The target is isopentenyl-diphosphate Delta-isomerase from Brevibacterium linens.

Target sequence: MEMVVLVDHAGDPIGVQSKADVHGQSTPRHLAFSCHVVDEQGRLLVTRRALKKRTWPGVWTNSFCGHPAPGETLEDAVSRRAEFELGLSIDHITCAIPNFSYVARDASGIEENEHCPVFIARAVSSLTPNPAEVAEAQWTSSSELKSAIDAAPWAFSPWLVEHFTELQPLIAEHIVEAEDDD

Starting minibinder: QKYYKDNATREEAIEAIEEIIENLEEGEDLEPYVAVIGPDPKKDDEYLEVNFMQKNGKYFLELEGGDFSFDGKLTKEEAIEKLKEFLEEVKKNQ

Predicted starting complex, target first:
């Protein structure tokens, strides 16, 4: 049975609960992540959630999200979901915003309540999107994405809207650091 | 091999699981991708997900149905075992 990690207000683990039971009308806070994938030109990968996703179906968002299993490091979970959702190999996995948390309710009434550190990672392969997870994928510039979010925030996932202003300068920093390591 | 089906019936999900198991037990180490989701995930009725990917000798599986839930990276033998476990649960709830 798949389990998610329950967390307190500080994001510290306090228990586990089955993934099938955790999301509903009132969802306990649990550990997740969001990841932004960059390419070597400094573009960001944005994705549209598959139409059959249980929450925010068909909504444009950062490259991918997920939940670590109990005992799985966040970095391992990020790497695992990049492969699974996008057929994508990544490196330079960096936790850019370790303290991000959010609560939001989608149109169907399902609540998300997540301590959700935000990662940046570099693509090192082409992608093969899994259509059960991703309906569409596009490479875009950071500045164009910021402009789109500012102009039409309702067209994007609420966690992307909420964290992107803080994330944007960290993307530029990540690109420089990844090039220096090469 | 790549396959995706939404609004699948329970019977179609069972057939997909059986085909994945057969291919893993008998077939070449291809890089197949199979995802079968149904019925409408927003209904209270019996949501089912079979979401399997094989790439570069790695096996990834996300399964959901009834009280059964799994998401993880597996060895080939573990994936066969997990799929057989899920198949039995899905058949019991017919």
């Amino acid at each position: 049975m798949e389990m998610v990690v329950l967390v307190d207000h500080a994001g510290d683990p306090i228990g586990v609960q089955s993934k099938a039971d955790v999301h509903g009308q009132s969802t306990p806070r649990h550990l997740a992540f969001s990841c932004h994938v960059v390419d070597e030109q400094g573009r960001l990968l944005v994705t549209r959630r598959a139409l059959k996703k249980r929450t925010w179906p068909g909504v444009w968002t950062n490259s991918f999200c997920g939940h670590p299993a109990p005992g799985e490091t966040l970095e391992d979970a990020v790497s695992r979901r990049a492969e699974f959702e996008l057929g994508l190999s990544i490196d330079h996995i960096t936790c850019a915003i370790p303290n991000f948390s959010y609560v939001a309710r989608d149109a169907s009434g399902i609540e998300e309540n997540e301590h959700c550190p935000v990662f940046i990672a570099r693509a090192v392969s082409s992608l093969t999107p899994n259509p059960a997870e991703v309906a569409e994928a596009q490479w875009t510039s950071s500045s164009e994405l910021k402009s789109a979010i500012d102009a039409a925030p309702w067209a994007f996932s609420p966690w992307l809207v909420e964290h992107f202003t803080e994330l944007q300068p960290l993307i530029a920093e990540h690109i420089v650091e990844a090039e220096d390591d090469d | 091999q790549k396959y995706y089906k939404d609004n699948a019936t329970r019977e179609e999900a069972i057939e997909a699981i059986e085909e994945i198991i057969e291919n893993l037990e008998e077939g070449e180490d291809l890089e197949p991708y199979v995802a079968v989701i149904g019925p409408d995930p927003k209904k209270d009725d019996e949501y089912l997900e079979v979401n399997f990917m094989q790439k570069n000798g790695k096996y990834f599986l996300e399964l959901e149905g009834g009280d059964f839930s799994f998401d993880g990276k597996l060895t080939k033998e573990e994936a066969i075992e997990k799929l057989k476990e899920f198949l039995e649960e899905v058949k019991k709830n017919q």

All structures and binding changes described here are computational predictions, not experimental observations.

Do K2L and F70M make the binder less effective at binding the target? The binder's Lys2 only grazes the target's Thr128, as its Phe70 does the target's Glu2. Yes, the mutant is predicted to be far less effective, and it has no reliable bound position. Such faint contacts don't explain so large a loss.

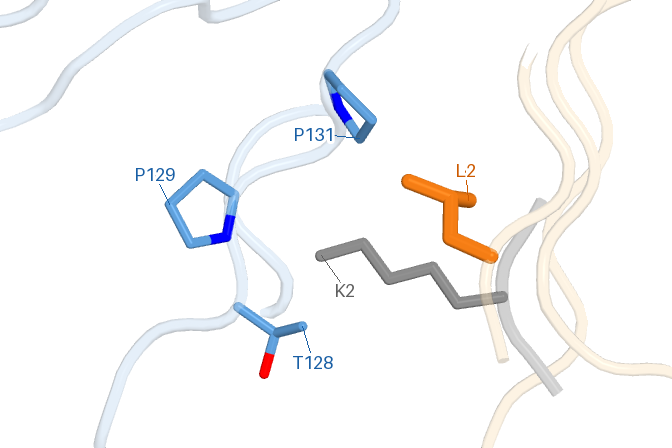
K2L near the target's Thr128, Pro129 and Pro131, with the old side chain in gray, the new one in orange and target residues in blue. Only one of the repeated predictions is pictured each time, with dashes for its possible hydrogen bonds; only those that persist from model to model count as bonds in the text.

How do K42F, N51I and E62Q affect recognition of the target? The binder's Lys42 rests against target Ser108. Its Asn51 hydrogen-bonds to target Asn130 and Glu133, its Glu62 forms salt bridges with target Lys19 and Arg81, and both touch target Phe84. Predicted recognition suffers badly. No convincing complex emerges, perhaps because polar links from neighbouring strands disappear together.

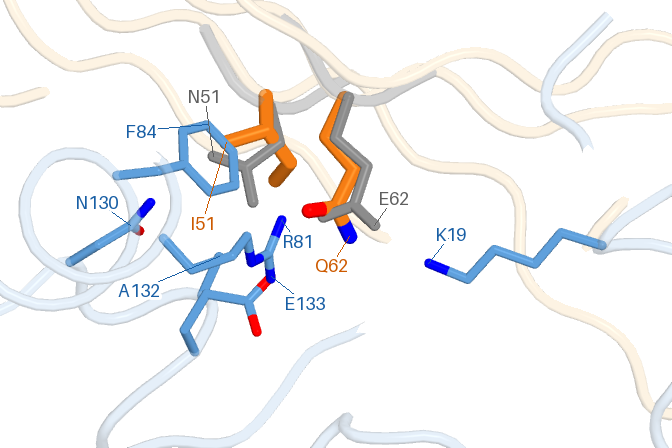
E62Q and N51I laid onto the earlier pose, near target Lys19, Arg81, Phe84 and Asn130.

Do Y33F and E62L improve recognition? The binder's Tyr33 hydrogen-bonds to target Asn130 and lies against Pro131, while its Glu62 supplies the salt bridges just described. No, predicted recognition worsens, and the binding position becomes uncertain. Phenylalanine lacks the hydroxyl and leucine the charge, so either loss could be responsible.

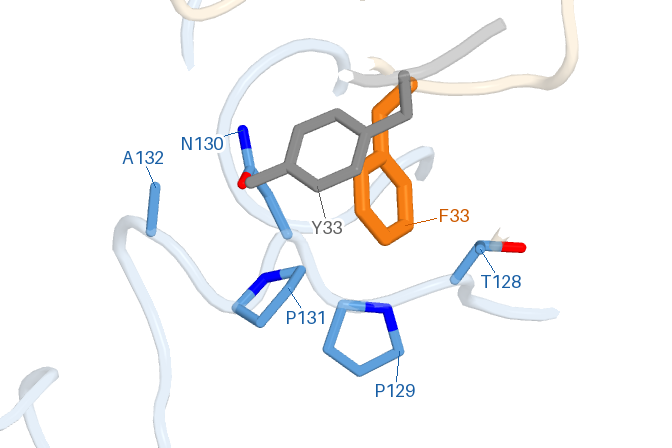
Y33F beside the target loop from Thr128 to Ala132.

Do N51I, F60Y and D71S weaken binding? Besides the hydrogen-bonding Asn51, these replace binder Phe60, which nestles against target Arg80, Glu83 and Phe84, and binder Asp71, which pairs with target Arg80 and Arg81. Yes, computed binding is far weaker, with no dependable pose. Isoleucine's side chain cannot hydrogen-bond and serine cannot form salt bridges, which plausibly contributes.

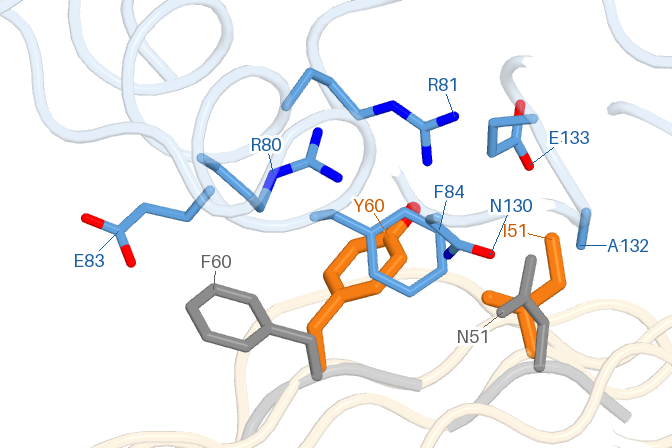
F60Y and N51I laid onto the earlier pose, near target Arg80, Glu83, Phe84 and Asn130.

What do E49N and K55Y do to recognition? Binder Glu49 sits near the similarly charged target Glu133, and binder Lys55 hydrogen-bonds to the backbone of target Gly87. Predicted recognition looks essentially the same. The tyrosine keeps that bond, adds one to target Ser89 and lies against Glu83, Gly87 and Leu88, while the asparagine makes no lasting contact. The extra contacts bring no clear net gain, so the starting sequence remains the working design.

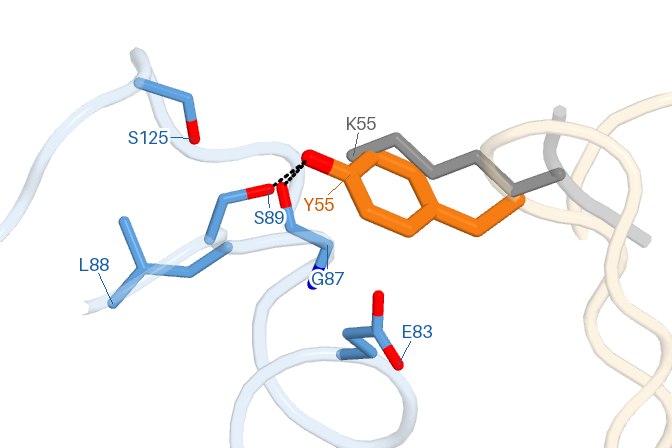
K55Y with the target's Glu83, Gly87, Leu88 and Ser89.

Do N51L and E62Q confer better recognition? The binder's Asn51 and Glu62 both touch target Phe84 while bonding to polar groups around it. No, modelled recognition is far worse, and the binder cannot be placed reliably. Leucine is close to asparagine in size, hinting that filling the space is not enough, though the lost glutamate charge may also matter.

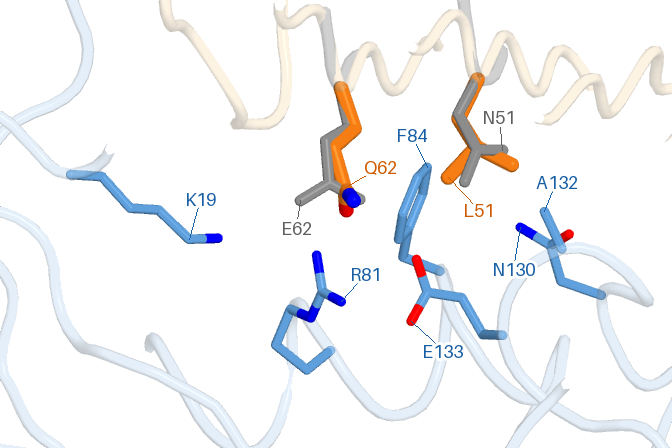
E62Q and N51L laid onto the earlier pose, near target Lys19, Arg81, Phe84 and Asn130.

Do M53R and K55F render the binder less effective? Binder Met53 leans on target Glu83 and Phe84, and binder Lys55 bonds to the backbone of target Gly87. No, it is predicted to be far more effective, and this mutant becomes the working design.

The new Arg53 still touches target Phe84 and hydrogen-bonds to the backbones of Phe84 and Thr128. The new Phe55 covers target Glu83, Gly87 and Leu88. Elsewhere, binder Pro41 and Lys42 gain hydrogen bonds to target Arg54. Arginine's long reach probably lets it tie a target helix to a nearby loop while the ring buries surface beside it, but their contributions cannot be separated.

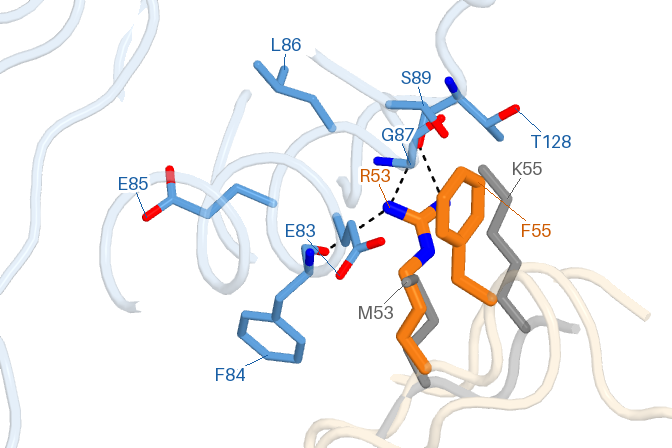
M53R and K55F with the target's Glu83, Phe84, Gly87 and Thr128.

How does recognition respond to K2Y and N7Q? Binder Lys2 just brushes target Thr128, and binder Asn7 hydrogen-bonds to target Lys52. Recognition is predicted to suffer. The tyrosine bonds to target Asn130 and touches Pro131, but the glutamine finds no stable partner. Binder Tyr4, Pro32 and Tyr33 also lose contacts along the target's Thr128 to Ala132 loop, so the new ring may displace its neighbours.

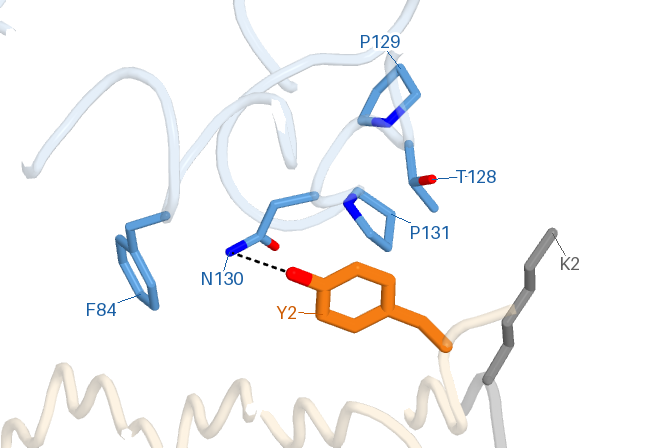
K2Y near the target's Thr128, Asn130 and Pro131.

Do N7V, K42T and E49F improve recognition? Binder Asn7 bonds to target Lys52, binder Lys42 bonds to the backbone of target Arg54, and binder Glu49 lies near target Glu133. No, predicted recognition falls sharply. The phenylalanine reaches target Ala132, but the valine and threonine give up their predecessors' hydrogen bonds. Those losses may outweigh any relief from charge repulsion.

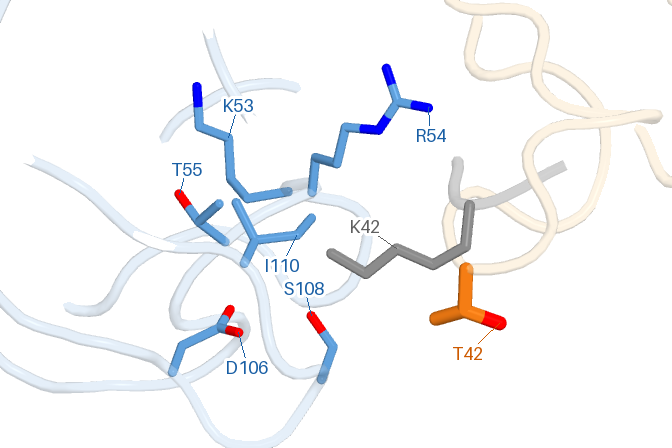
K42T near the target's Arg54, Asp106 and Ser108.

Do D44G and N51R reduce binding? Binder Asp44 forms a salt bridge with target Arg54, and binder Asn51 touches target Phe84 and bonds to Asn130. Yes, predicted binding drops greatly. The glycine loses the salt bridge, while the arginine makes one with target Glu133 and bonds to the backbone of Ala132. Binder Tyr4 leaves target Pro131 and Ala132, suggesting that the bulkier arginine disturbs the fit.

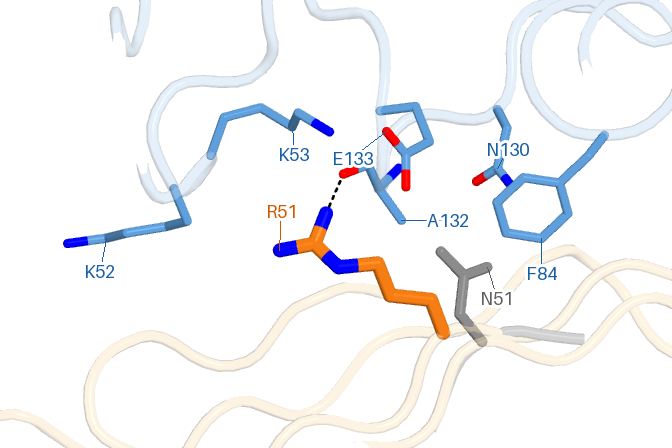
N51R among the target's Phe84, Asn130, Ala132 and Glu133.

What is the effect of Y4R, E49K and R53T on recognition? Binder Tyr4 rests on target Pro131 and Ala132, binder Glu49 neighbours target Glu133, and binder Arg53 links the backbones of target Phe84 and Thr128. Computed recognition suffers severely, leaving no trustworthy pose. Threonine is probably too short to span that gap, although the other mutations may share the blame.

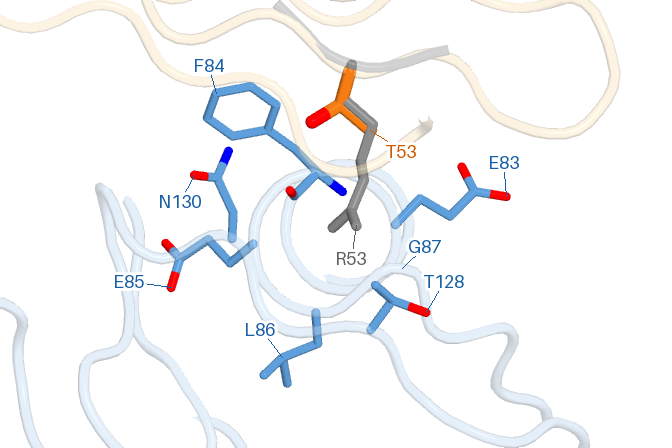
R53T laid onto the earlier pose, near target Glu83, Phe84 and Thr128.

Do N51E and F55K give better recognition? Binder Asn51 bonds to target Asn130, and binder Phe55 covers target Glu83, Gly87 and Leu88. No, predicted recognition is much worse. The glutamate keeps the hydrogen bond but brings negative charge up to target Glu133, and the lysine scarcely reaches the ring's former patch. Repulsion and lost packing are both likely costs.

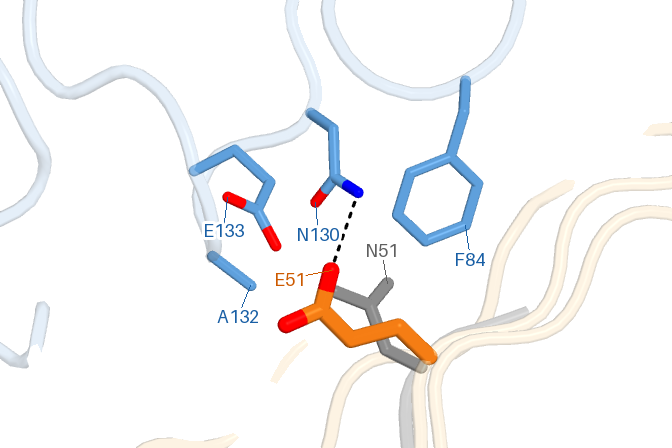
N51E with the target's Phe84, Asn130, Ala132 and Glu133.

Do N51I and D71A make the binder less effective? Its Asn51 bonds to target Asn130, and its Asp71 pairs with target Arg80 and Arg81. Yes, it is expected to be far less effective. The isoleucine fits against target Phe84 and Ala132 and the alanine against target Glu2, but the hydrogen bond and salt bridges are gone. Nonpolar contact seems a poor substitute for them.

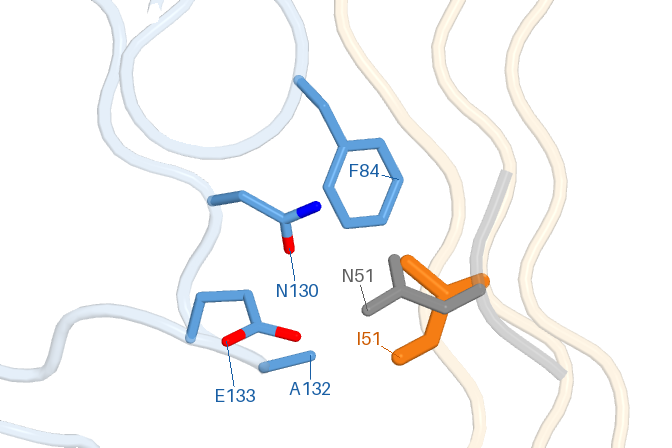
N51I beside the target's Phe84, Asn130, Ala132 and Glu133.

How do A35S, I37K and K58H change recognition? Binder Ala35 skims target Asn130 and Ala132, binder Ile37 contacts target Lys52 and Ala132, and binder Lys58 forms a salt bridge with target Glu83. Modelled recognition declines. The serine makes little contact, the new lysine retains only target Lys52, and the histidine has no steady partner. Losing the salt bridge and placing lysine beside lysine could each hurt.

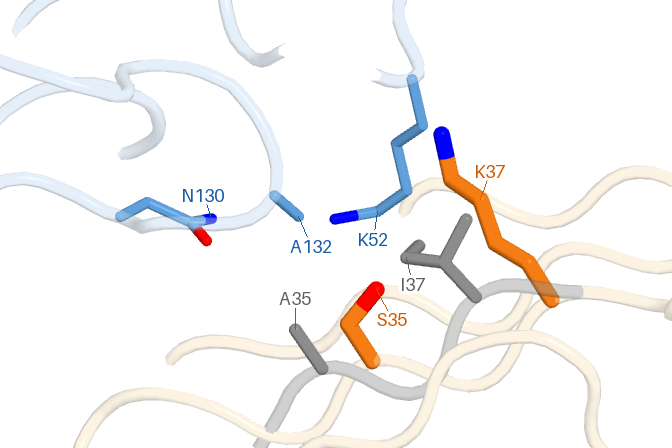
I37K and A35S near the target's Lys52, Asn130 and Ala132.

Do I37E and F55K enhance recognition? Binder Ile37 sits against target Lys52 and Ala132, and binder Phe55 against the patch around target Gly87. No, predicted recognition worsens greatly, with no well-defined complex. Charged side chains might seem suited to the target's Lys52 and Glu83, but they apparently fail to make up for the hydrophobic packing removed.

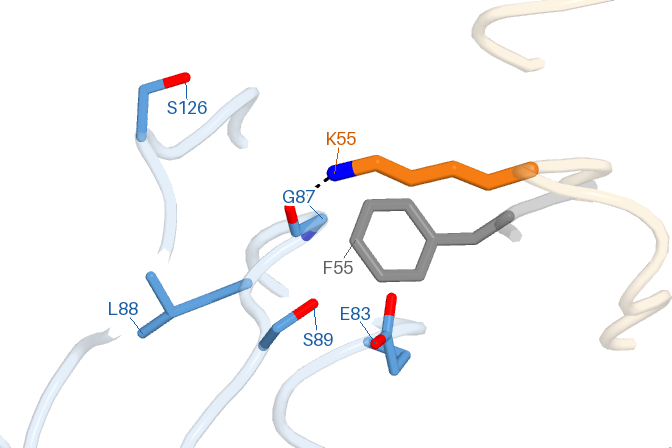
F55K near the target's Glu83, Gly87, Leu88 and Ser89.

Do N7D, P32L and V36Q impair binding? Binder Asn7 bonds to target Lys52, binder Pro32 touches target Thr128, and binder Val36 has no persistent target contact. No, predicted binding improves, and all three mutations join the working design.

The leucine settles against target Asn130 and Pro131, contacts that binder Tyr33 gives up, while the aspartate and glutamine only graze the target. Binder Asp6 gains a backbone hydrogen bond to target Lys52, and binder Val34 meets target Ala132. The binder seems to sit better against these loops, though no single mutation can take the credit.

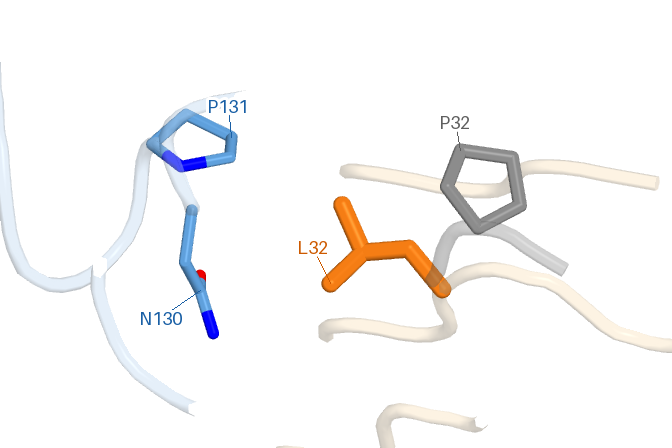
P32L beside target Asn130 and Pro131, with the old binder laid onto the new pose.

What happens to recognition with G38A, F55K and E62Q? The backbone of binder Gly38 bonds to target Lys52, binder Phe55 covers the target's Gly87 patch, and binder Glu62 pairs with target Arg81. Predicted recognition suffers. The alanine loses contact, although the lysine pairs with target Glu83 and bonds to Ser89, and the glutamine bonds to target Arg81 and Glu133. These new polar links apparently do not repay what is lost.

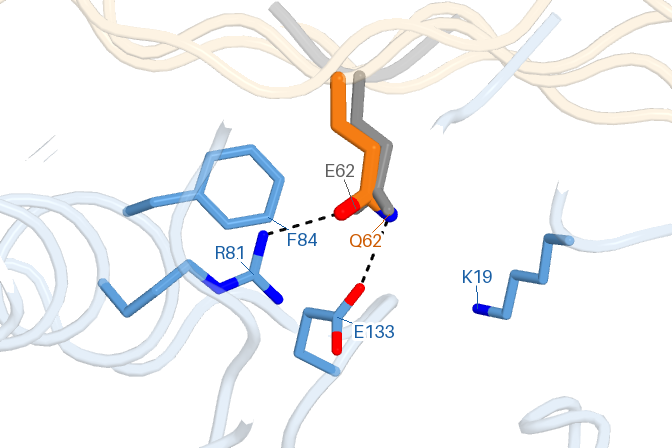
E62Q among the target's Lys19, Arg81, Phe84 and Glu133.

Do E49L, R53E and E62M confer improved recognition? Binder Glu49 lies near target Glu133, binder Arg53 bonds to target Phe84 and Thr128, and binder Glu62 pairs with target Arg81. No, computed recognition is far worse, and no credible pose remains. Glutamate cannot donate hydrogen bonds to backbone carbonyls as arginine can, and methionine cannot form a salt bridge, so both probably contribute.

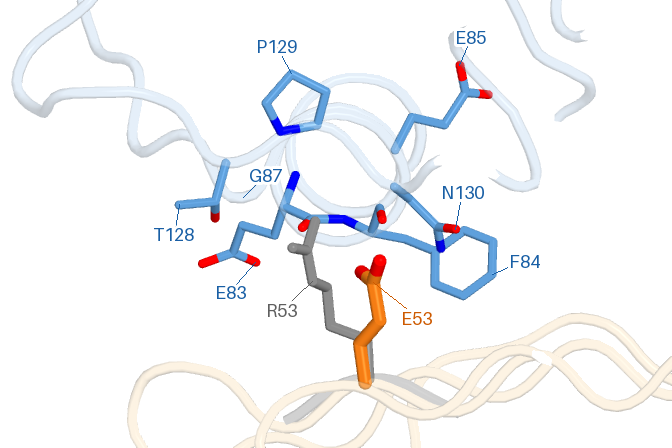
R53E laid onto the earlier pose, near target Glu83, Phe84, Glu85 and Thr128.

The best design overall carries N7D, P32L, V36Q, M53R and K55F. It has a confidently modelled interface and is predicted to bind far better than the start.

Its sequence is: QKYYKDDATREEAIEAIEEIIENLEEGEDLELYVAQIGPDPKKDDEYLEVNFRQFNGKYFLELEGGDFSFDGKLTKEEAIEKLKEFLEEVKKNQ

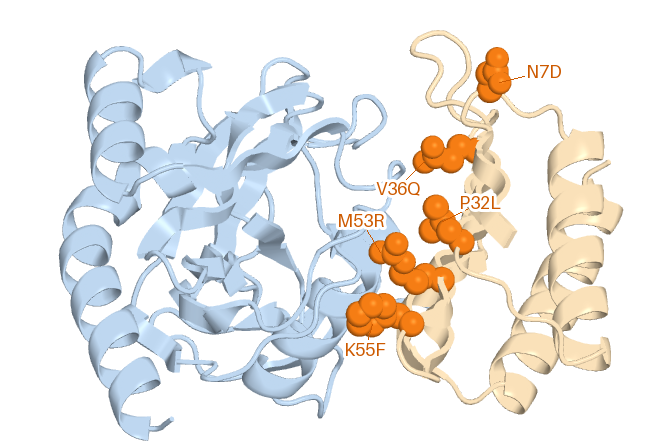
The whole final complex, with the target in pale blue, the binder in pale orange and side chains that differ from the start as orange spheres.

What does this target want from a binder? The predictions favor strands that lie across the target helix bearing Arg80 to Phe84 and the loop from Thr128 to Glu133. At binder position 53 they favor arginine, a long hydrogen-bond donor that reaches the backbone of both. At position 55 they favor phenylalanine over the target's Gly87 patch. These arrive together, and a ring at 55 is no guarantee, since the mutant with tyrosine there shows no gain.

The predictions also favor keeping the binder's small, neutral Asn51 beside target Asn130, its acidic Glu62 and Asp71 facing the helix's arginines, and its Phe60 and Lys58 against target Glu83. Every mutant that replaces Asn51, whether with a hydrophobic, basic or acidic residue, fares far worse, though each carries other mutations too. Along the target's loops, the favored arrangement has binder Leu32 and Tyr4 against target Pro131, with backbone hydrogen bonds from binder Asp6 and Gly38 to target Lys52.

The predictions argue against trading the central polar links for hydrophobic side chains, putting a short or acidic residue at binder position 53, or placing charges at 37 and 55. They also suggest judging a new contact by what it displaces, because several mutants gain hydrogen bonds or salt bridges and are still expected to bind less well.